# Substitutions in a minibinder against the enamine deaminase RidA

The target was the enamine deaminase RidA (YjgF/YER057c/UK114 family) from Alphaproteobacteria.

Target sequence: MTLPLQPSYHRRDFTHQEPFNLRALAPPSIRPPFARYSHGIAVPAGYRLVLTSGQLGIGSDEQIPADCEAQAELCFANIAAILAEDGMTLANIVRLNAYVTGREHMQGYMRVRDRQFPGTPPASTLMIVSGFTRPEFVVEIEAIAATPA

Starting binder sequence: MKVTEEERKEARKVALEFLREGLFLMAAAFLVRFGNRKGSPEHKSLGRKLMKIYKKNVNKSRKEIQKILIEELEKFYS

Predicted structure:
């Protein structure tokens, strides 16, 4: 018997949602995450990966916004552009590493991050660092993305 | 390869839904991906343009950004 096709079962759809089952790992033996991230994301065998270099908050016009939130928006825009070259979107991200130059920047970064991931959030590291290549940069973000080959 | 009228309408619907939900980079990346998969340079270019507009306007309110991006999307599909 042949069932009707549904987008979520049979093909990657060009809709706003990726139809694949990456498993977020949430062991009951450790405390829940402090913020909107997953403790781990399991990536099945046969998935292809894209790893981005760290992105900094500088526009194509060479302008660096003073605000961490604006810089983080530019970082995610760059990551989205990189992933699009290999047919992915931000929804394919399984891990983020983010670095800010002070604790005062954490909330702004997290607001921008959390808006990108309405579903299951990626695994995440956020660290406070002493700085980047130029003193105007206050945030850097790198990503690992995955999708079936 | 040529985008059918049905596929064109669906692409607009999906991108608009992302923009209305405030998922601006998802809308742009979706259009680039759609353009690549369908051999449509015009949709790829639209997606890249939305990314550029987003980047130029990161200091504006999200409501203003949404309005600008939706206007650009609708201009393309008009």
């Amino acid at each position: 018997m042949t069932l009707p096709l549904q987008p979520s079962y049979h093909r990657r759809d060009f809709t706003h949602q990726e139809p694949f089952n990456l498993r977020a790992l949430a062991p009951p033996s450790i405390r829940p995450p402090f913020a909107r991230y997953s403790h781990g994301i399991a990536v099945p065998a046969g998935y292809r990966l894209v790893l981005t270099s760290g992105q900094l908050g500088i526009g194509s016009d060479e302008q660096i916004p003073a605000d961490c939130e604006a810089q983080a928006e530019l970082c995610f825009a760059n990551i989205a552009a990189i992933l699009a070259e290999d047919g992915m979107t931000l929804a394919n991200i399984v891990r983020l590493n983010a670095y800010v130059t002070g604790r005062e920047h954490m909330q702004g970064y997290m607001r921008v991050r959390d808006r990108q991931f309405p579903g299951t959030p990626p695994a995440s590291t956020l660290m406070i660092v002493s700085g980047f290549t130029r003193p105007e940069f206050v945030v850097e973000i790198e990503a690992i993305a995955a999708t079936p080959a | 390869m040529k985008v059918t009228e049905e596929e064109r309408k669906e692409a607009r619907k999906v991108a608009l839904e992302f923009l209305r939900e405030g998922l601006f980079l998802m809308a742009a990346a979706f259009l680039v991906r759609f353009g690549n998969r369908k051999g449509s340079p015009e949709h790829k270019s639209l997606g890249r343009k939305l990314m550029k507009i987003y980047k130029k306007n990161v200091n504006k309110s999200r409501k203003e950004i949404q309005k600008i991006l939706i206007e650009e999307l609708e201009k393309f599909y008009s």

Binding was never measured; all structures and outcomes described here were computational predictions.

Step 1. Carrying Leu25 to Pro and Tyr54 to Phe, the binder was predicted to be greatly impaired in binding relative to the running best, the starting design. Leu25, in binder helix 2, had rested against target Phe76, Ala77, Ala80 and Leu90. Tyr54, in helix 3, had contacted target Ala77 and hydrogen-bonded to target Glu73. The variant could not be placed reliably on the target. Proline may have disturbed the helix, but this step did not separate the substitutions, and neither was kept.

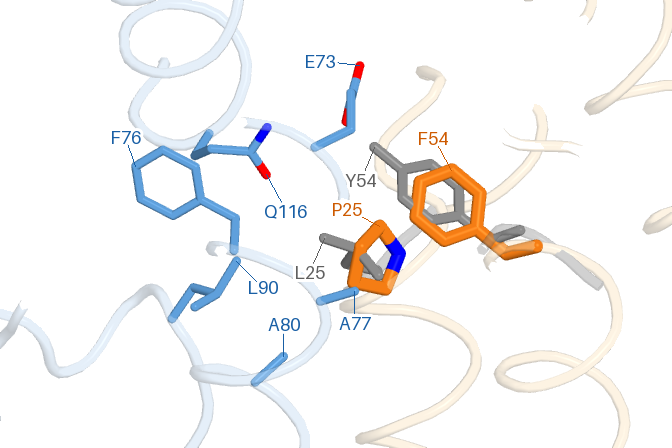
Binder Leu25 to Pro and Tyr54 to Phe, with old side chains in gray, new ones in orange and target residues, including Glu73, Phe76, Ala77 and Leu90, in blue. Here and below, any dashes link polar atoms that lie close in one sampled model; a bond that most other predictions lack is treated as absent in the text.

Step 2. With Leu25 to Thr and Arg62 to Glu in place, predicted binding was much weaker than for the running best. No dependable bound arrangement emerged, and the pair was dropped. Threonine offered less nonpolar surface to the target patch that leucine had covered. Arg62, in binder helix 4, had formed a salt bridge with target Glu73, which glutamate would be expected to repel. Either change could have accounted for the loss.

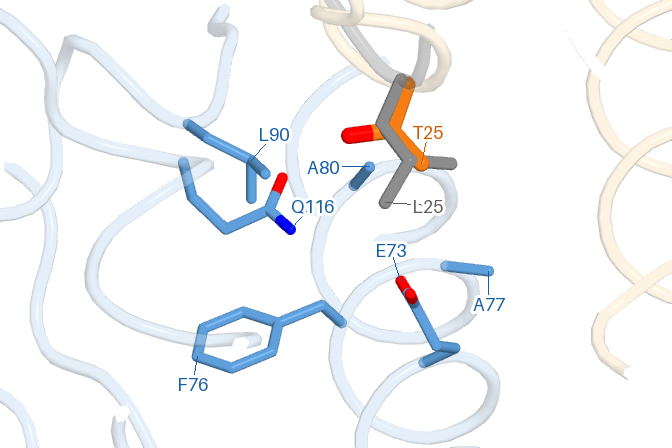
Binder Leu25 to Thr, overlaid on the earlier design's pose, with target Phe76, Ala77, Ala80 and Leu90.

Step 3. Put simply, Phe34 to Leu with Arg62 to Lys made the binder stick far less tightly in the prediction. Phe34, in binder helix 2, had lain against target Phe14, and binder Arg62 had paired with target Glu73; the variant's contacts were too uncertain to assign. The substitutions preserved hydrophobicity and charge, respectively, suggesting that shape or reach mattered at one or both sites. Neither was retained.

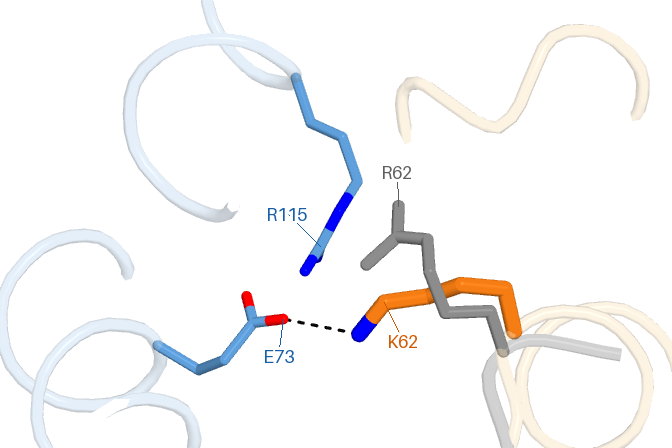
Binder Arg62 to Lys, with target Glu73 and Arg115.

Step 4. Carrying Leu25 to Pro alone, the binder was severely impaired in modelled binding relative to the running best. It again lacked a well-defined position on the target and was set aside. Proline was therefore sufficient for a loss like that in step 1. It lacks the amide hydrogen needed within a helix, and probably also could not replace leucine against target Phe76, Ala77, Ala80 and Leu90.

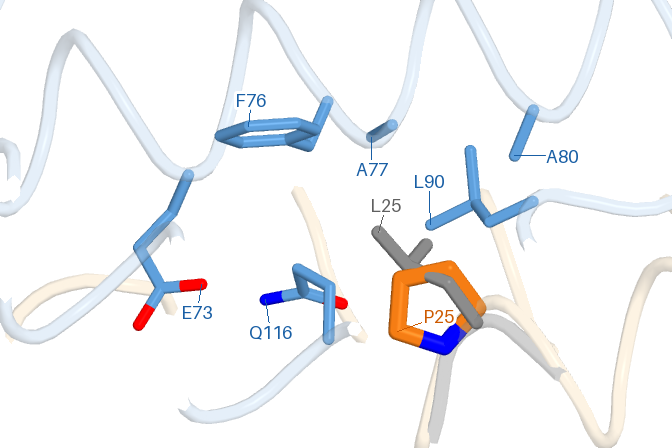
Binder Leu25 to Pro, superimposed on the earlier design's pose, with target Phe76, Ala77, Ala80 and Leu90.

Step 5. With Phe18 to Tyr in place, computed binding was about the same as for the running best. Phe18, in binder helix 1, had touched Thr15 in a target loop. Tyrosine instead hydrogen-bonded to the backbone of target Asp13, and the binder shifted on the target. Exchanging a packing contact for a polar one brought no apparent net benefit, so Phe18 stayed.

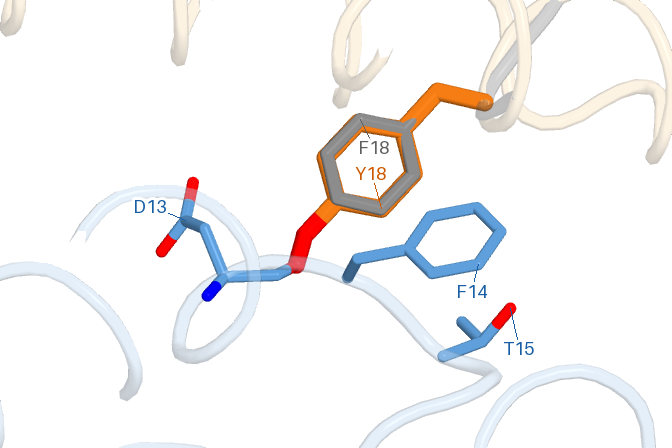
Binder Phe18 to Tyr, with the old binder overlaid on the new pose, beside target Asp13, Phe14 and Thr15.

Step 6. Arg62 to Ile was predicted to make the binder stick much less tightly than the running best. Arginine had paired with target Glu73 and lain against target Arg115 despite their like charges. Isoleucine, short and uncharged, gave no trustworthy model of the complex and was not kept. The salt bridge and long side chain of arginine apparently outweighed any repulsion from target Arg115.

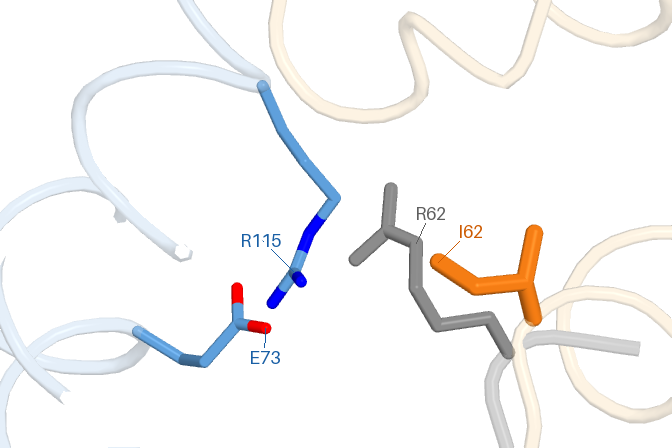
Binder Arg62 to Ile, with target Glu73 and Arg115.

Step 7. Carrying Tyr54 to Phe alone, the binder was improved in predicted binding over the running best. The ring still lay against Glu73 and Ala77 on a target helix, but the hydrogen bond to Glu73 was gone. A hydroxyl at an interface gives up interactions with water, and this one may not have repaid that cost; the contacts alone did not explain the gain. The variant became the running best.

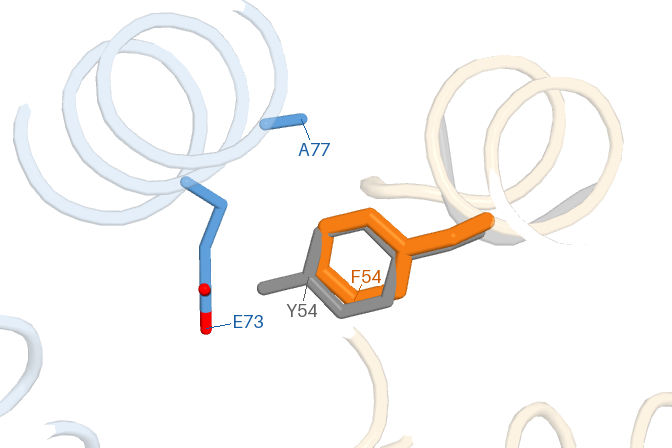
Binder Tyr54 to Phe, with target Glu73 and Ala77.

Step 8. With Phe18 to His in place, modelled binding was comparable to that of the running best, in which binder Phe18 had no persistent partner on the target. The smaller, more polar histidine ring met target Gln17. That contact seemed to add little, and the substitution was not carried forward.

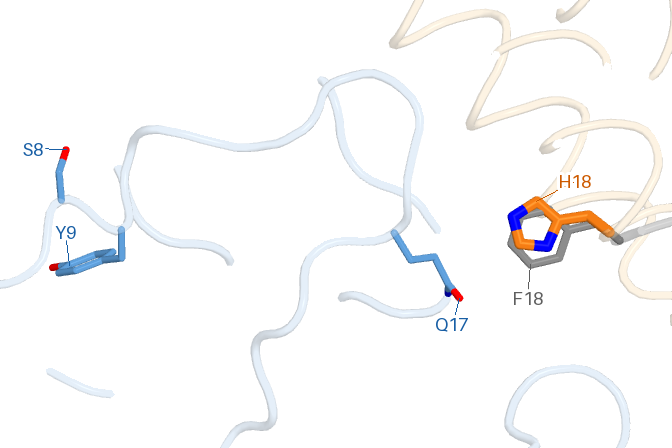
Binder Phe18 to His, with target Ser8, Tyr9 and Gln17.

Step 9. Together, Asn36 to Lys and Met51 to Phe made the binder stick more tightly in the prediction. Asn36, in binder helix 2, had only grazed target Ala84, whereas the longer lysine hydrogen-bonded to the backbone of target Glu85. In binder helix 3, Phe51 kept the methionine's contacts with target Ala80 and Ala81 and extended to Ala84. These small alanines plausibly offered a flat, nonpolar surface for a ring. The gain could not be assigned to either substitution, and both entered the running best.

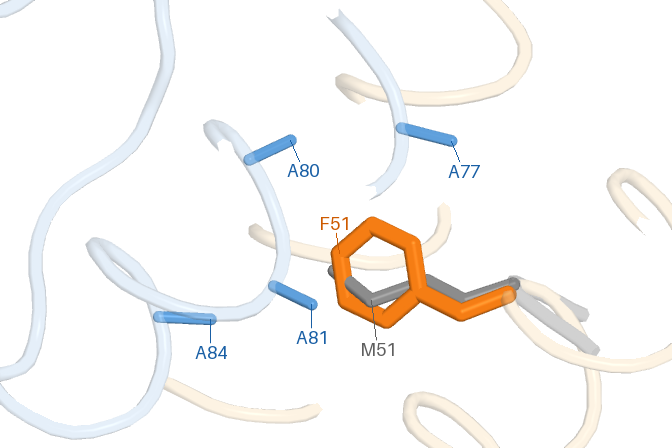
Binder Met51 to Phe, with target Ala77, Ala80, Ala81 and Ala84.

Step 10. Carrying Arg62 to Asp, the binder was computed to be greatly impaired in binding relative to the running best. Aspartate maintained neither the salt bridge to target Glu73 nor the contact with target Arg115. The binder also moved, so that its Leu25 lost target Phe76 and Leu90, and its Ala29 lost target Thr89. This suggested that Arg62, which was retained, helped to hold even helix 2 in position.

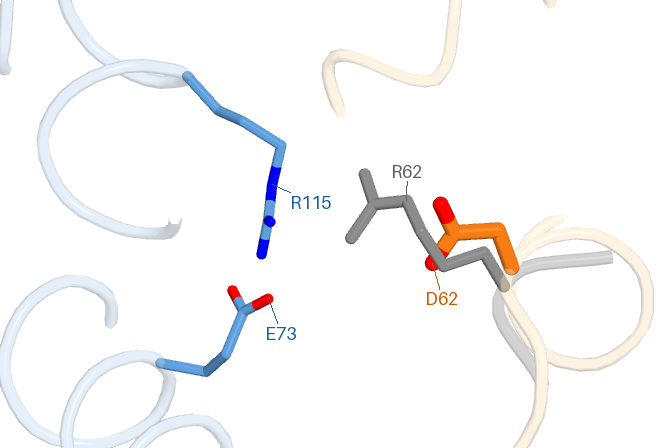
Binder Arg62 to Asp, with target Glu73 and Arg115.

Step 11. With Arg33 to Val in place, predicted binding was stronger than for the running best. Arg33, in binder helix 2, had formed a salt bridge with target Glu18 in the starting design, but by this stage only leaned on target Gly87. Valine kept that contact and added target Phe14 and Ala84, so a compact hydrophobic group probably suited the site better than an unpaired charge. Elsewhere, binder Lys36 gained packing against target Glu85, while binder Leu25 and Phe51 lost contact with target Ala80 and Ala84, respectively. Val33 was carried forward.

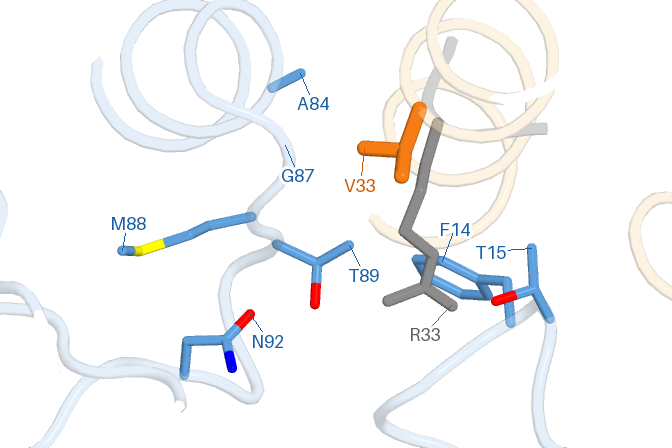
Binder Arg33 to Val, with target residues including Phe14, Ala84 and Gly87.

Step 12. Put simply, Phe54 to Ile was predicted to leave the binder sticking much as before. Phenylalanine had covered target Glu73 and Ala77, whereas isoleucine made no lasting contact. Meanwhile, binder Phe18 picked up target Pro7, and binder Met26 picked up target Leu90. Either these contacts compensated or the ring had contributed little, which would fit the idea that step 7 removed an unfavorable hydroxyl. Phe54 remained.

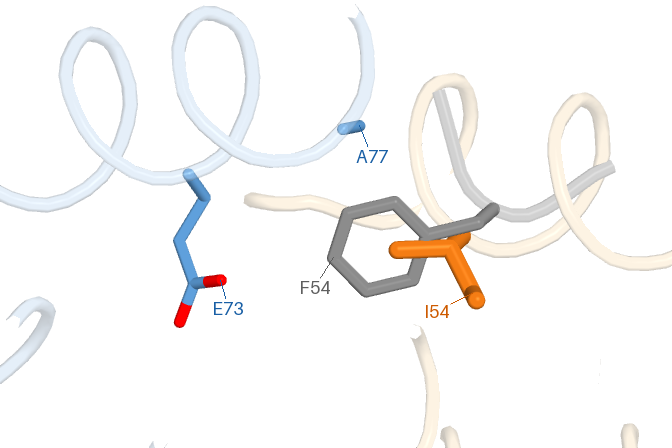
Binder Phe54 to Ile, with target Glu73 and Ala77.

Step 13. Carrying Glu21 to Asp, the binder was essentially unchanged in modelled binding relative to the running best. Glu21, in binder helix 1, had not engaged the target consistently, but aspartate lay against target Arg11 and formed a salt bridge with it. Binder Phe34 gained target Tyr9, and binder Arg37 lost target Thr15. Competition from water may have limited the value of the new ion pair. Glu21 was kept.

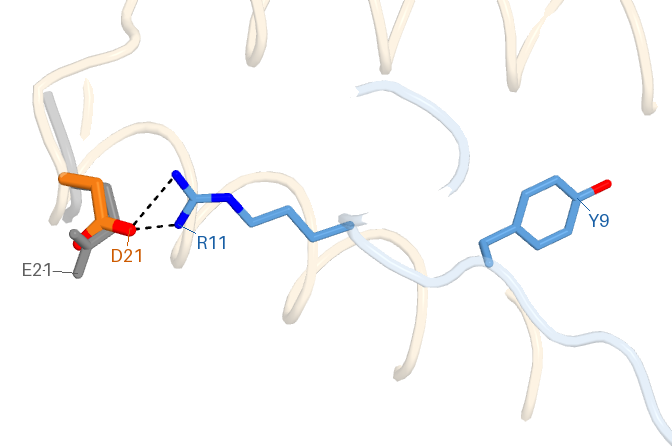
Binder Glu21 to Asp, with target Tyr9 and Arg11.

Step 14. With Phe51 to Glu in place, binding was predicted to be far weaker than for the running best. The ring had sat on target Ala80 and Ala81, whereas glutamate only brushed target Ala77 and Ala81. The binder shifted, losing the hydrogen bond from its Lys36 to the target Glu85 backbone and the contact of its Arg37 with target Thr15. Alanine side chains cannot stabilize a carboxylate, which probably made this surface unsuitable for glutamate. The substitution was discarded.

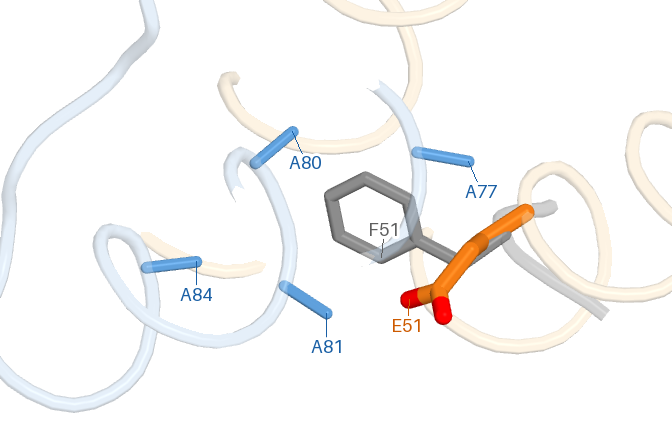
Binder Phe51 to Glu, with target Ala77, Ala80, Ala81 and Ala84.

Step 15. In the prediction, Phe18 to Trp left the binder sticking about as tightly as the running best. Phenylalanine had made only glancing contact with target Tyr9 and Arg11. The larger indole reached target Leu5 and Ser8, while binder Arg37 lost target Thr15. As in steps 5 and 8, a different ring found different partners to little effect, suggesting a peripheral position. Phe18 was retained.

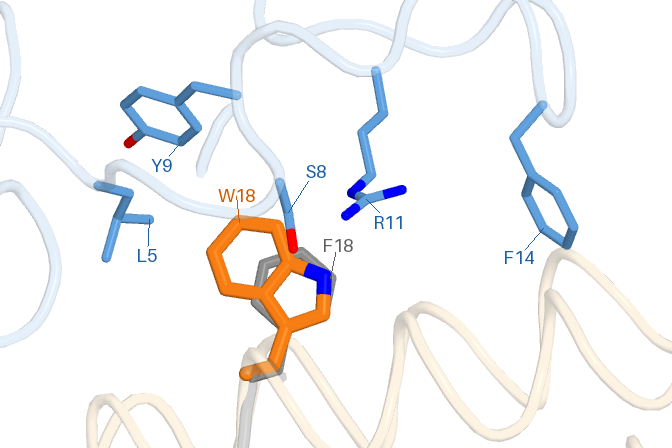
Binder Phe18 to Trp, with target Leu5, Ser8, Tyr9, Arg11 and Phe14.

Step 16. Carrying Phe51 to Tyr and Lys55 to Arg, the binder was greatly impaired in computed binding relative to the running best. Tyrosine preserved the packing on target Ala80 and Ala81 and added a hydrogen bond to the Ala80 backbone. Arginine, also in binder helix 3, preserved the lysine's packing on target Leu74 and Ala77 and its hydrogen bond to target Asn78, and also bonded to the Ala77 backbone. These contacts did not explain the loss. Burying extra polar groups may have been costly, but neither substitution was tested alone, and neither was kept.

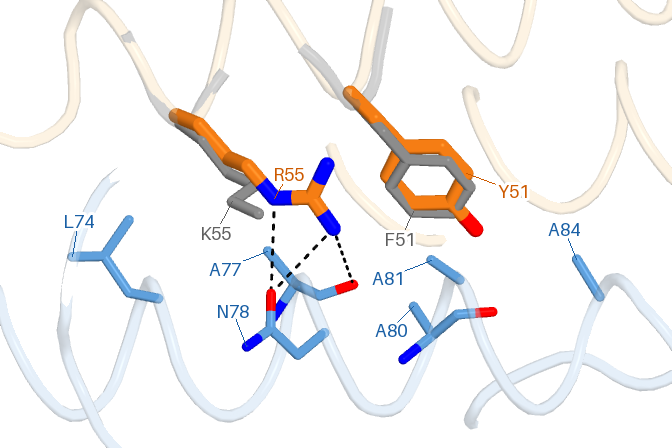
Binder Phe51 to Tyr and Lys55 to Arg, with target residues including Leu74, Ala77, Asn78, Ala80 and Ala81.

The best design overall was that of step 11, combining Arg33 to Val, Asn36 to Lys, Met51 to Phe and Tyr54 to Phe. It was predicted to bind far better than the starting design, and its interface was modelled with confidence.

Final binder sequence: MKVTEEERKEARKVALEFLREGLFLMAAAFLVVFGKRKGSPEHKSLGRKLFKIFKKNVNKSRKEIQKILIEELEKFYS

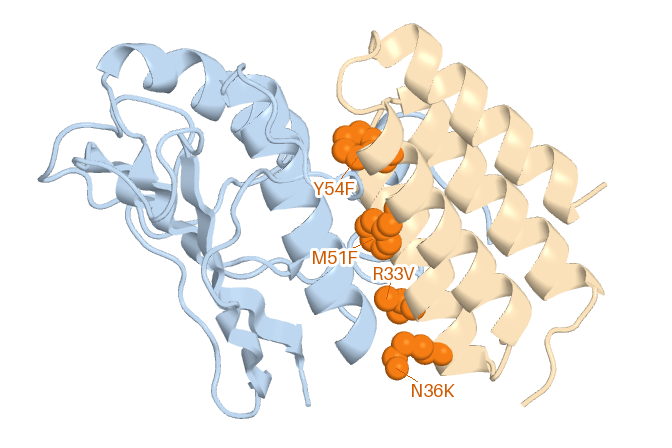
The whole final complex, with the target in pale blue, the binder in pale orange and side chains that differ from the start as orange spheres.

Taken together, the predictions favored nonpolar side chains against the target helix bearing Ala77, Ala80, Ala81 and Ala84, supported by charged residues nearby. The clearest preference was for binder Arg62, paired with target Glu73. Also favored were binder Leu25 against target Phe76, Ala77 and Leu90, and a compact hydrophobic residue, valine, at binder position 33 among target Phe14, Ala84 and Gly87. Binder Phe51 over target Ala80 and Ala81 was favored jointly with binder Lys36 at the target Glu85 backbone. At binder position 54, phenylalanine was preferred to tyrosine, and isoleucine served about as well as phenylalanine.

The predictions argued against proline at binder position 25, glutamate at 51, and isoleucine or aspartate at 62. The binder pairs Thr25 with Glu62, Leu34 with Lys62, and Tyr51 with Arg55 were also disfavored, so even conservative exchanges called for caution. Binder positions 18 and 21 tolerated every replacement tried, and an added hydrogen bond or salt bridge was not by itself a sign of stronger predicted binding.